# Editing a minibinder against asparagine synthetase B

The target is asparagine synthetase B from Bacteroidota, possibly just one domain of it.

Target sequence: MKKSLVLVIIMFLGTLSSVNAQKFAGLQKSPTDISYAKKDRNAKPEIKVVYSRPQKKGRKIFGSLAAYDKVWRTGADEATEIRFSQDVKMGDKAIKTGTYSLFTIPGEKEWTIIINSDLDSWGAYSYDKSKDVARIKVPVASGDELEVFSIAFKKVDKGYHMVMGWDTTRVEVPFYL

Starting binder: QSLKEIIEDIKTFIDIVLEFLKFLQNIVREFKDDDDAFEISNKIDYFAQDLKEIKEKLEKLQQ

In silico complex, binder last:
Amino acid sequence: MKKSLVLVIIMFLGTLSSVNAQKFAGLQKSPTDISYAKKDRNAKPEIKVVYSRPQKKGRKIFGSLAAYDKVWRTGADEATEIRFSQDVKMGDKAIKTGTYSLFTIPGEKEWTIIINSDLDSWGAYSYDKSKDVARIKVPVASGDELEVFSIAFKKVDKGYHMVMGWDTTRVEVPFYL
Amino acid sequence: QSLKEIIEDIKTFIDIVLEFLKFLQNIVREFKDDDDAFEISNKIDYFAQDLKEIKEKLEKLQQ
């Protein structure tokens, strides 16, 4: 066999060995996003939320896709994660600095907001109530239709309200520093 | 006679179903980019919550 043909075969075999190259996931349909509670644009966040944002896509949301009176991952894919850079109160419930899972129980007139010390849950299957560090109930309000599940913070006296919205449903969670 | 033994057998069966639902959840997780998979995963979560609640209530009956 000619030397040039042997080199071509070796280069071809070399390209076959690269078949095991690192694989990377595509973009999620429910993108992972971050929401911050900050004193100003240059401050370090006092609260940080990491969550995956599902779309409505013509579905009935609360009471159907996200059932009433069931523990919900508060988003898509991994359960929503919330980090407090210092001690806070959620309503009147003290929560120590750290990183937690945010679960919710949607209701027609009110939601239960759950801060839980168990991390890295996919969905709510592994939800463990014994790991709850705080619970409060907040009233349901309404707003303009939101196609994408959204979490944002607004400043209030001595802290923030975490505003969660999807479809026409709104809830606000008071955090005091 | 053993109502307590029947309740233990039911709790054991619930645990087996929960293990199967966990396995099914892991399969569905592989399709997390799929809208139907998202809906199925929510239903698995909610069914598991009902089974866990039933198990807790059965444990109270044994006391």

All structures and binding changes here are computed predictions, not experimental observations.

## D to R at position 35, D to P at position 45

Problem: Binder D35, in a loop, salt-bridges target K57. D45, in the second helix, salt-bridges target R73 and hydrogen-bonds to the backbone of A124 and Y125. What is the expected affinity change for this variant?

Solution: A large decrease, so the starting binder stays. R35 bonds to the K57 backbone but sits near the target's like-charged R59. P45 rests against A124 and Y125 without any of aspartate's polar bonds. Charge repulsion, missing bonds and proline's strain on a helix could all contribute.

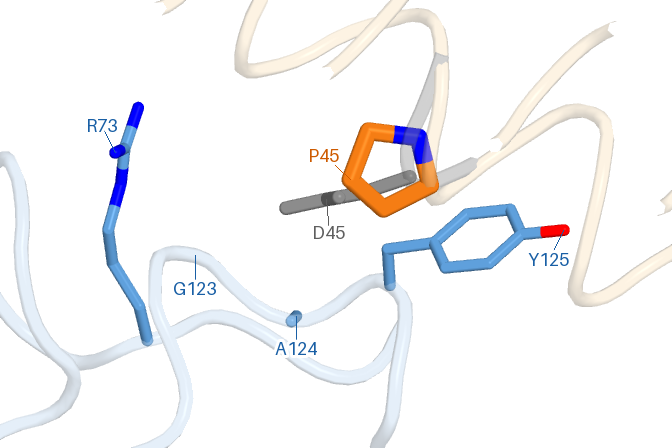
D to P at position 45 beside target R73, A124 and Y125, with the old side chain gray, the new one orange and target residues blue. The close-ups each come from a single predicted structure, whose polar contacts are dashed; some don't hold up in repeat predictions, and the text doesn't count them.

## K to E at position 22, D to Y at position 45

Problem: Binder K22, in the first helix, lies against target Y125, while D45 links R73 with the A124 and Y125 backbone. What do these edits do to predicted binding?

Solution: They weaken it greatly and are dropped. No reliable bound arrangement emerges. Tyrosine may be too bulky for aspartate's niche, though the charge reversal at 22 could matter too.

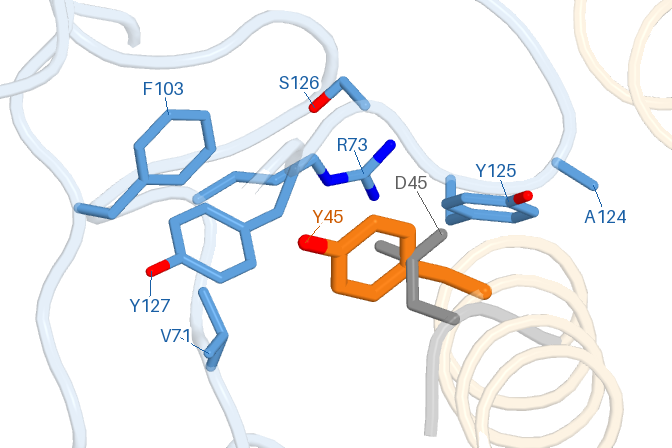
D to Y at position 45, with target R73, A124 and Y125.

## E to D at position 19, D to N at position 33, F to M at position 38

Problem: Binder E19 grazes target Y125, and D33 brushes L27, Q28 and K29. Binder F38 nestles against target P54, L65, R73 and A76. After these edits, is the binder predicted to bind more or less avidly?

Solution: Apparently neither, and the starting binder stays. D19 and N33 remain peripheral, while M38 keeps only P54 and A76. This largely nonpolar patch seems not to require an aromatic ring.

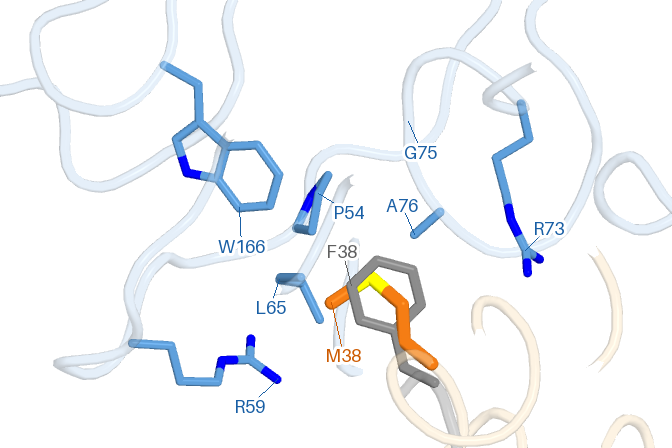
F to M at position 38, with target P54, L65, R73 and A76.

## R to K at position 29, Y to N at position 46

Problem: Binder R29 leans on target W122. Binder Y46 touches target A66, A67 and K70 and hydrogen-bonds to the A67 backbone. Would these edits be a step backward?

Solution: No, the prediction is more like standing still, and neither is kept. Lysine still reaches W122, as another long, positive side chain might. N46 touches only K70, suggesting that tyrosine's other contacts are dispensable here.

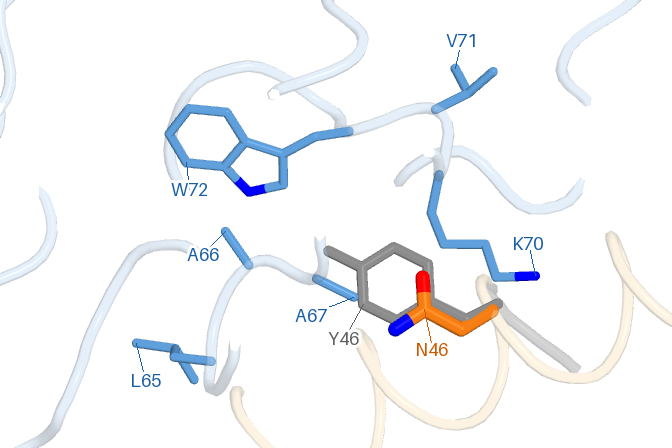
Y to N at position 46, with target A66, A67 and K70.

## K to R at position 22, Q to R at position 25

Problem: Binder K22 touches target Y125. Binder Q25 contacts both W122 and Y125 and hydrogen-bonds to the W122 backbone. If we introduced these edits, should we expect improvement?

Solution: Yes, improvement is expected, and this becomes the best design so far. The arginines keep the same partners, although binder D45 loses its salt bridge to target R73. Arginine's flat, charged tip may suit these aromatic rings, but neither edit can be credited alone.

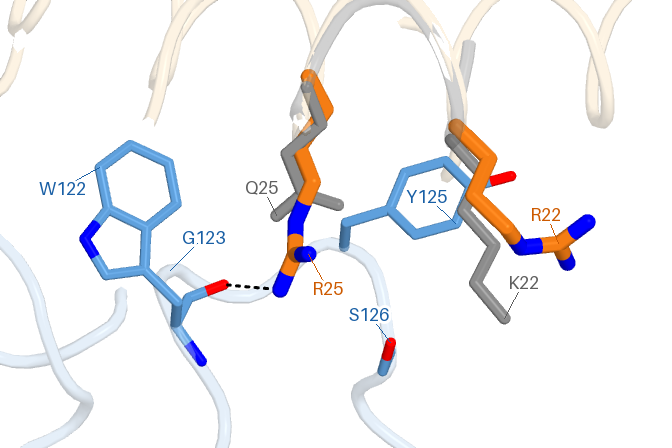
K to R at position 22 and Q to R at position 25, with target W122 and Y125.

## I to E at position 6, F to N at position 31, F to L at position 38

Problem: Binder I6 and F31, in the first helix, make no lasting target contact. F38 occupies the patch around target P54. What is the expected affinity change?

Solution: An increase, and all three edits join the best design so far. L38 touches P54, L65 and A76 but not R73, while E6 and N31 stay off the interface. Leucine may fit more comfortably, or the new polar residues may help the binder itself. The contacts cannot settle it.

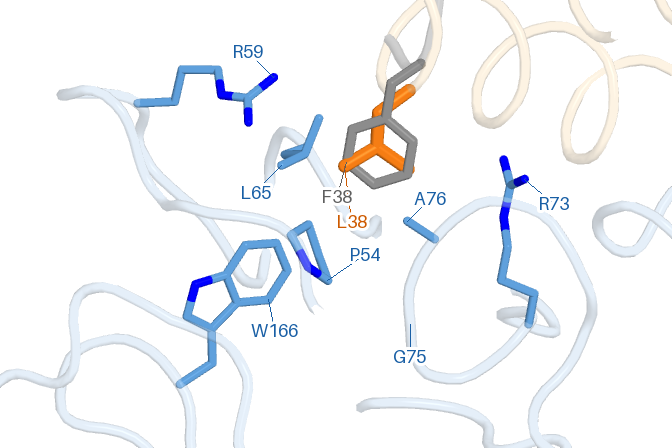
F to L at position 38, with target P54, L65, R73 and A76.

## D to S at position 45, Q to M at position 49, K to H at position 52

Problem: Along the binder's second helix, three residues hydrogen-bond to target backbone: D45 at A124 and Y125, Q49 at V71, and K52 at Y125. What do these edits do to predicted binding?

Solution: They weaken it sharply and are discarded. The model finds no convincing placement. Serine and histidine are shorter than the residues they replace and methionine is nonpolar, so several bonds may fail together.

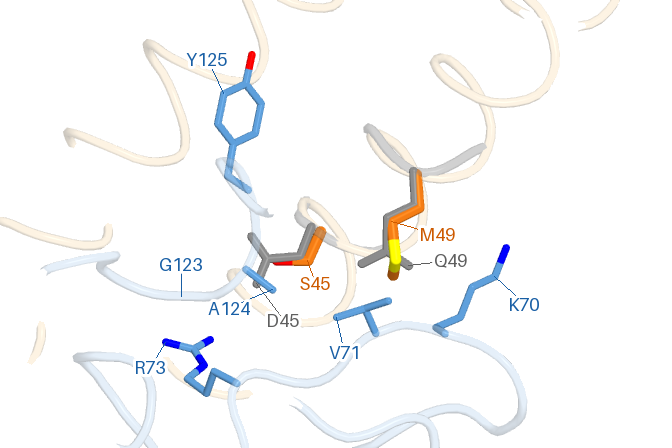
D to S at position 45 and Q to M at position 49, overlaid on the earlier design's pose, with target V71, A124 and Y125.

## L to R at position 38, D to M at position 45, Q to F at position 49

Problem: Binder L38 sits against target P54, L65 and A76, while D45 and Q49 bond to target backbone. After these edits, is predicted binding more or less avid?

Solution: Much less avid, it seems, with no dependable pose, so none is kept. Arginine would bring positive charge near target R59 and R73, and neither methionine nor phenylalanine can readily replace the hydrogen bonds.

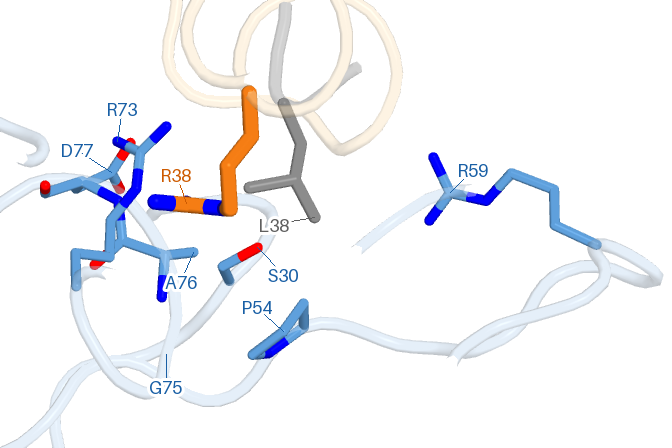
L to R at position 38, overlaid on the earlier design's pose, with target P54, R59 and R73.

## L to V at position 18, R to F at position 25, R to I at position 29

Problem: Binder L18 hydrogen-bonds through its backbone to target Y125. R25 touches W122 and Y125 and bonds to the W122 backbone, and R29 lies against W122. Would these edits be a step backward?

Solution: Yes, predicted binding worsens greatly, and they are set aside. V18 loses contact, F25 touches target R73, W122 and G123 without a hydrogen bond, and I29 merely grazes D77. Binder D45 regains its salt bridge, but the looser hold on the two aromatic rings probably outweighs that.

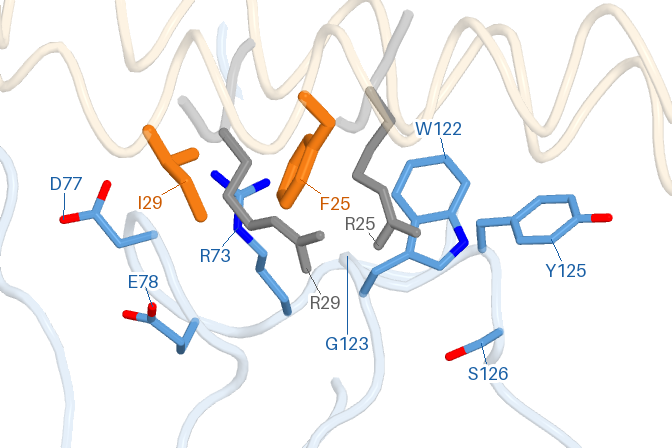
R to F at position 25 and R to I at position 29, with target D77, W122 and Y125.

## R to Q at position 22, D to E at position 45

Problem: Binder R22 rests on target Y125, and D45 bonds to the backbone of both A124 and Y125. If we introduced these edits, should we expect improvement?

Solution: No, expect a decline, so neither is kept. Q22 still touches Y125 and adds a hydrogen bond. E45 salt-bridges target R73 but keeps only the A124 backbone bond. Glutamate may be one carbon too long, though losing arginine could also be costly.

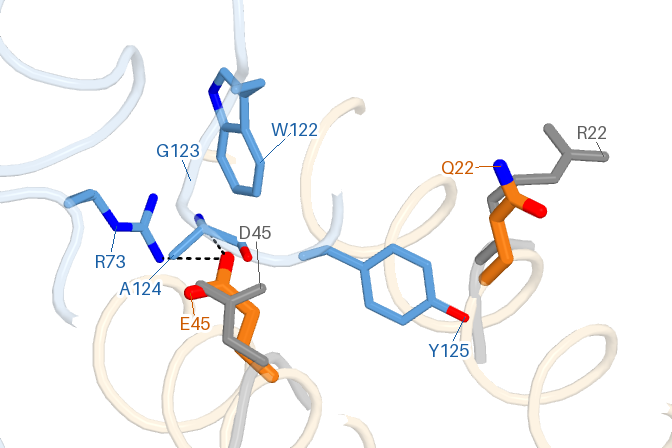
D to E at position 45 and R to Q at position 22, with target R73, A124 and Y125.

## L to P at position 18, K to H at position 32

Problem: The backbone of binder L18 bonds to target Y125, and K32, in the binder's loop, touches target D77. What is the expected affinity change?

Solution: A large decrease, and the variant is dropped. P18 keeps the backbone bond and H32 gains a hydrogen bond to D77. Binder L21 and I44 now touch Y125, while K52 loses its bond there. The contacts hardly explain the decline, but proline may distort the first helix.

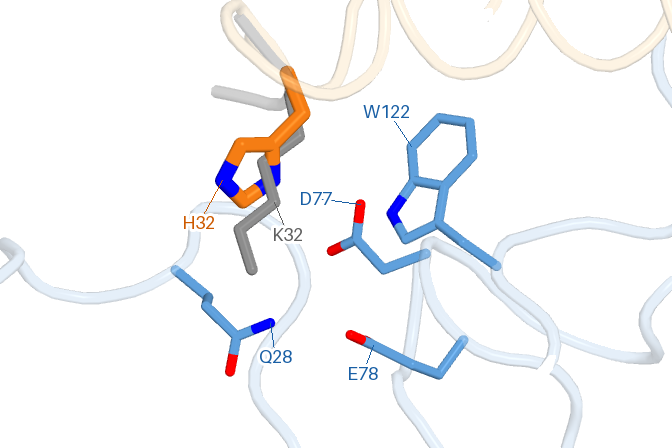
K to H at position 32, with target Q28 and D77.

## R to F at position 22, K to Y at position 32

Problem: Binder R22 lies against target Y125, and K32 against target D77. What do these edits do to predicted binding?

Solution: Nothing notable, so the best design so far stands. F22 still touches Y125, suggesting that a ring can serve here. Y32 loses contact, perhaps offset by new salt bridges from binder R29 to target E78 and binder D34 to target R73.

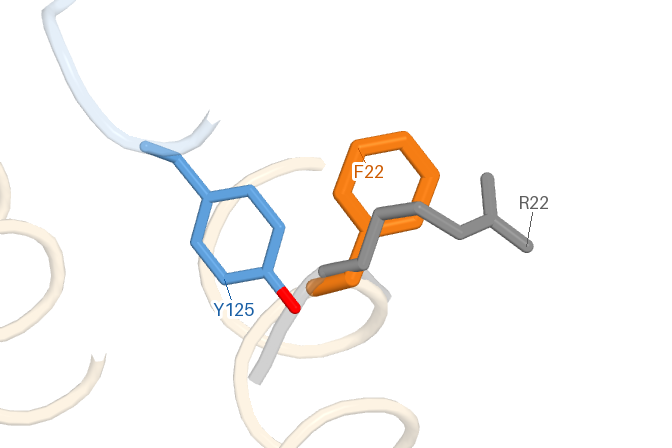
R to F at position 22, with target Y125.

## R to K at position 25, R to E at position 29, D to E at position 35

Problem: Binder R25 bonds to the target's W122 backbone, and R29 touches that residue. Binder D35 salt-bridges target K29 and K57. After these edits, is predicted binding more or less avid?

Solution: Less avid, it seems, and they are not kept. The new side chains at 25 and 29 still touch W122, but the hydrogen bond is gone. E35 only skims target K57 and R59, losing both salt bridges. Preserving charge at 25 and 35 apparently does not preserve the geometry these bonds need.

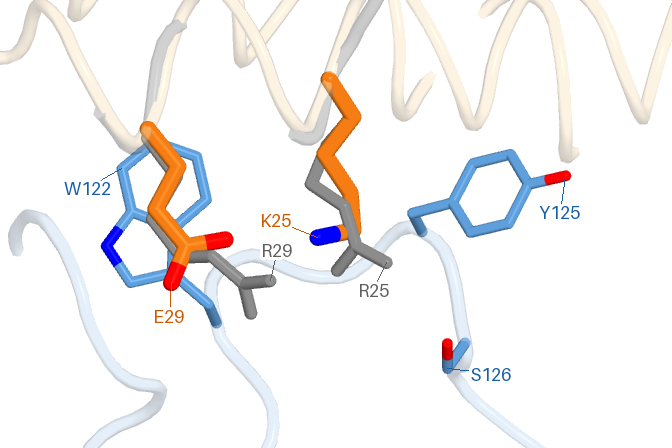
R to K at position 25 and R to E at position 29, with target W122 and Y125.

## L to P at position 38, S to T at position 41, D to N at position 45

Problem: Binder L38 covers the target's P54 patch, S41 bonds to R73 and touches W122, and D45 holds the A124 and Y125 backbone. Would these edits be a step backward?

Solution: Yes, predicted binding worsens greatly, with no trustworthy pose, and all are rejected. Proline and branched threonine may unsettle the helix, while asparagine removes the negative charge beside R73. Their separate effects are unknown.

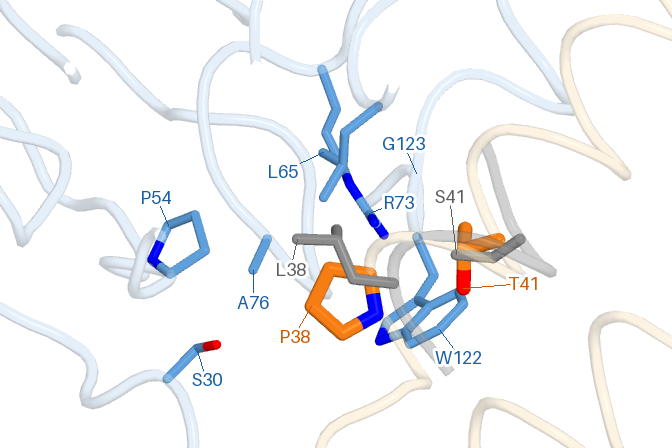
L to P at position 38 and S to T at position 41, with target P54, R73 and W122.

## Y to H at position 46, D to N at position 50

Problem: Binder Y46 touches target A67 and K70 and bonds to the A67 backbone. Binder D50 salt-bridges K70. If we introduced these edits, should we expect improvement?

Solution: No, expect a decline, and the best design so far stays. H46 touches only K70, and N50 trades the salt bridge for a hydrogen bond. Since the earlier N46 variant tolerated similar losses, the missing charge at 50 is the likelier cause, though it is not tested alone.

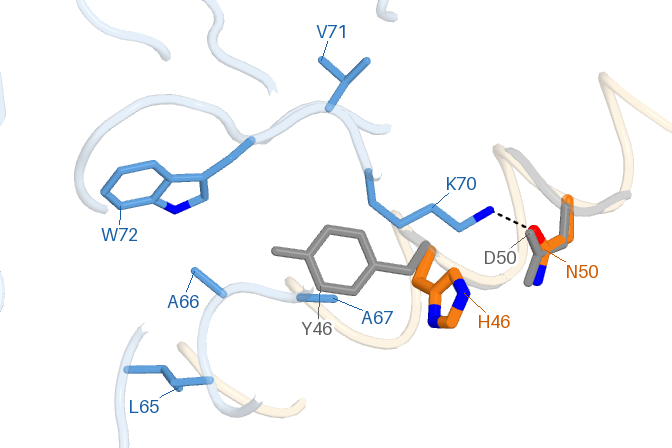
Y to H at position 46 and D to N at position 50, with target A67 and K70.

## I to L at position 10, L to I at position 61

Problem: Binder I10, in the first helix, and L61, in the second, have no steady contact with the target. What is the expected affinity change?

Solution: An increase, making this the best design so far. Neither new residue reaches the target, but binder D45 recovers its salt bridge to R73. Weaker variants recover it too, so the contacts do not explain the gain. Better packing within the binder is one possibility.

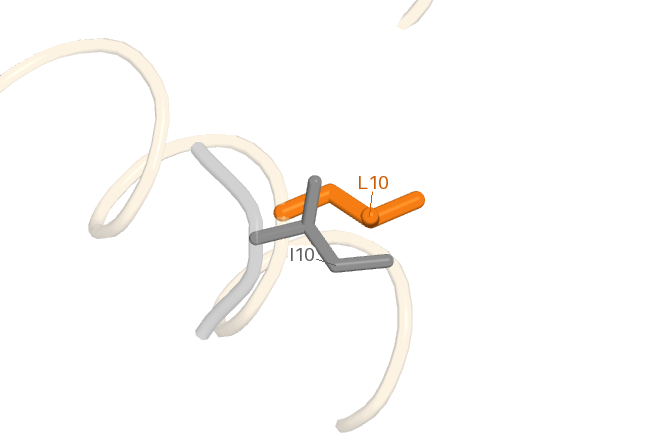
I to L at position 10, with no target residue close enough to draw.

## K to Q at position 4, D to K at position 36

Problem: Binder K4, in the first helix, and D36, in the second, make no lasting target contact. What do these edits do to predicted binding?

Solution: Nothing notable, and neither is carried forward. Q4 and K36 also stay clear of the target, which probably explains why their changed charges matter little.

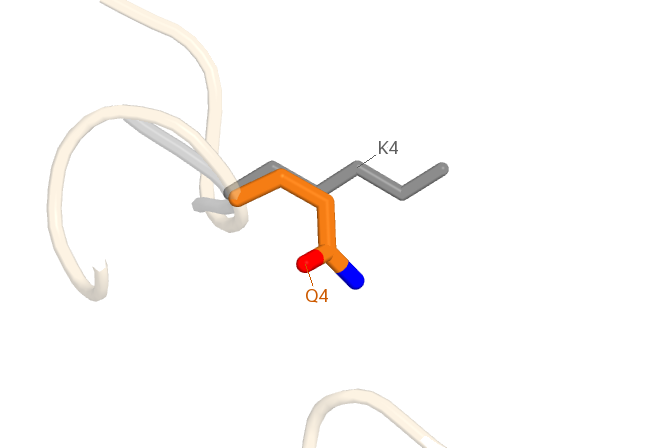
K to Q at position 4, with no target residue close enough to draw.

## The overall best design

The best design carries E6, L10, R22, R25, N31, L38 and I61. It is predicted to bind far better than the starting binder, with a confidently modelled interface.

Final binder: QSLKEEIEDLKTFIDIVLEFLRFLRNIVRENKDDDDALEISNKIDYFAQDLKEIKEKLEKIQQ

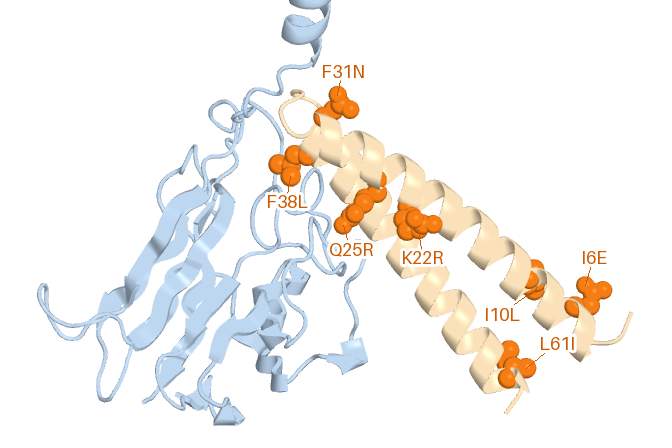
The final complex, with the target pale blue, the binder pale orange and side chains that differ from the start as orange spheres.

## What this target wants from a binder

The predictions favor aspartate at binder position 45, short and negative, between target R73 and the A124 and Y125 backbone. Every variant replacing it fares worse, although each includes other edits. Polar S41 and N42 also hold R73, while Q49 and K52 bond to target backbone.

Against target W122 and Y125, the predictions favor long side chains: arginine at binder position 25, arginine or lysine at 29, and arginine at 22, where phenylalanine also seems tolerated. Position 38 suits a nonpolar residue such as leucine against target P54, L65 and A76. Aspartates at 35 and 50 complement the target's lysines, while position 46 appears more forgiving.

The predictions argue against prolines in the helices, positive charge at 35 or 38, and assuming that a similar side chain will keep the same bonds.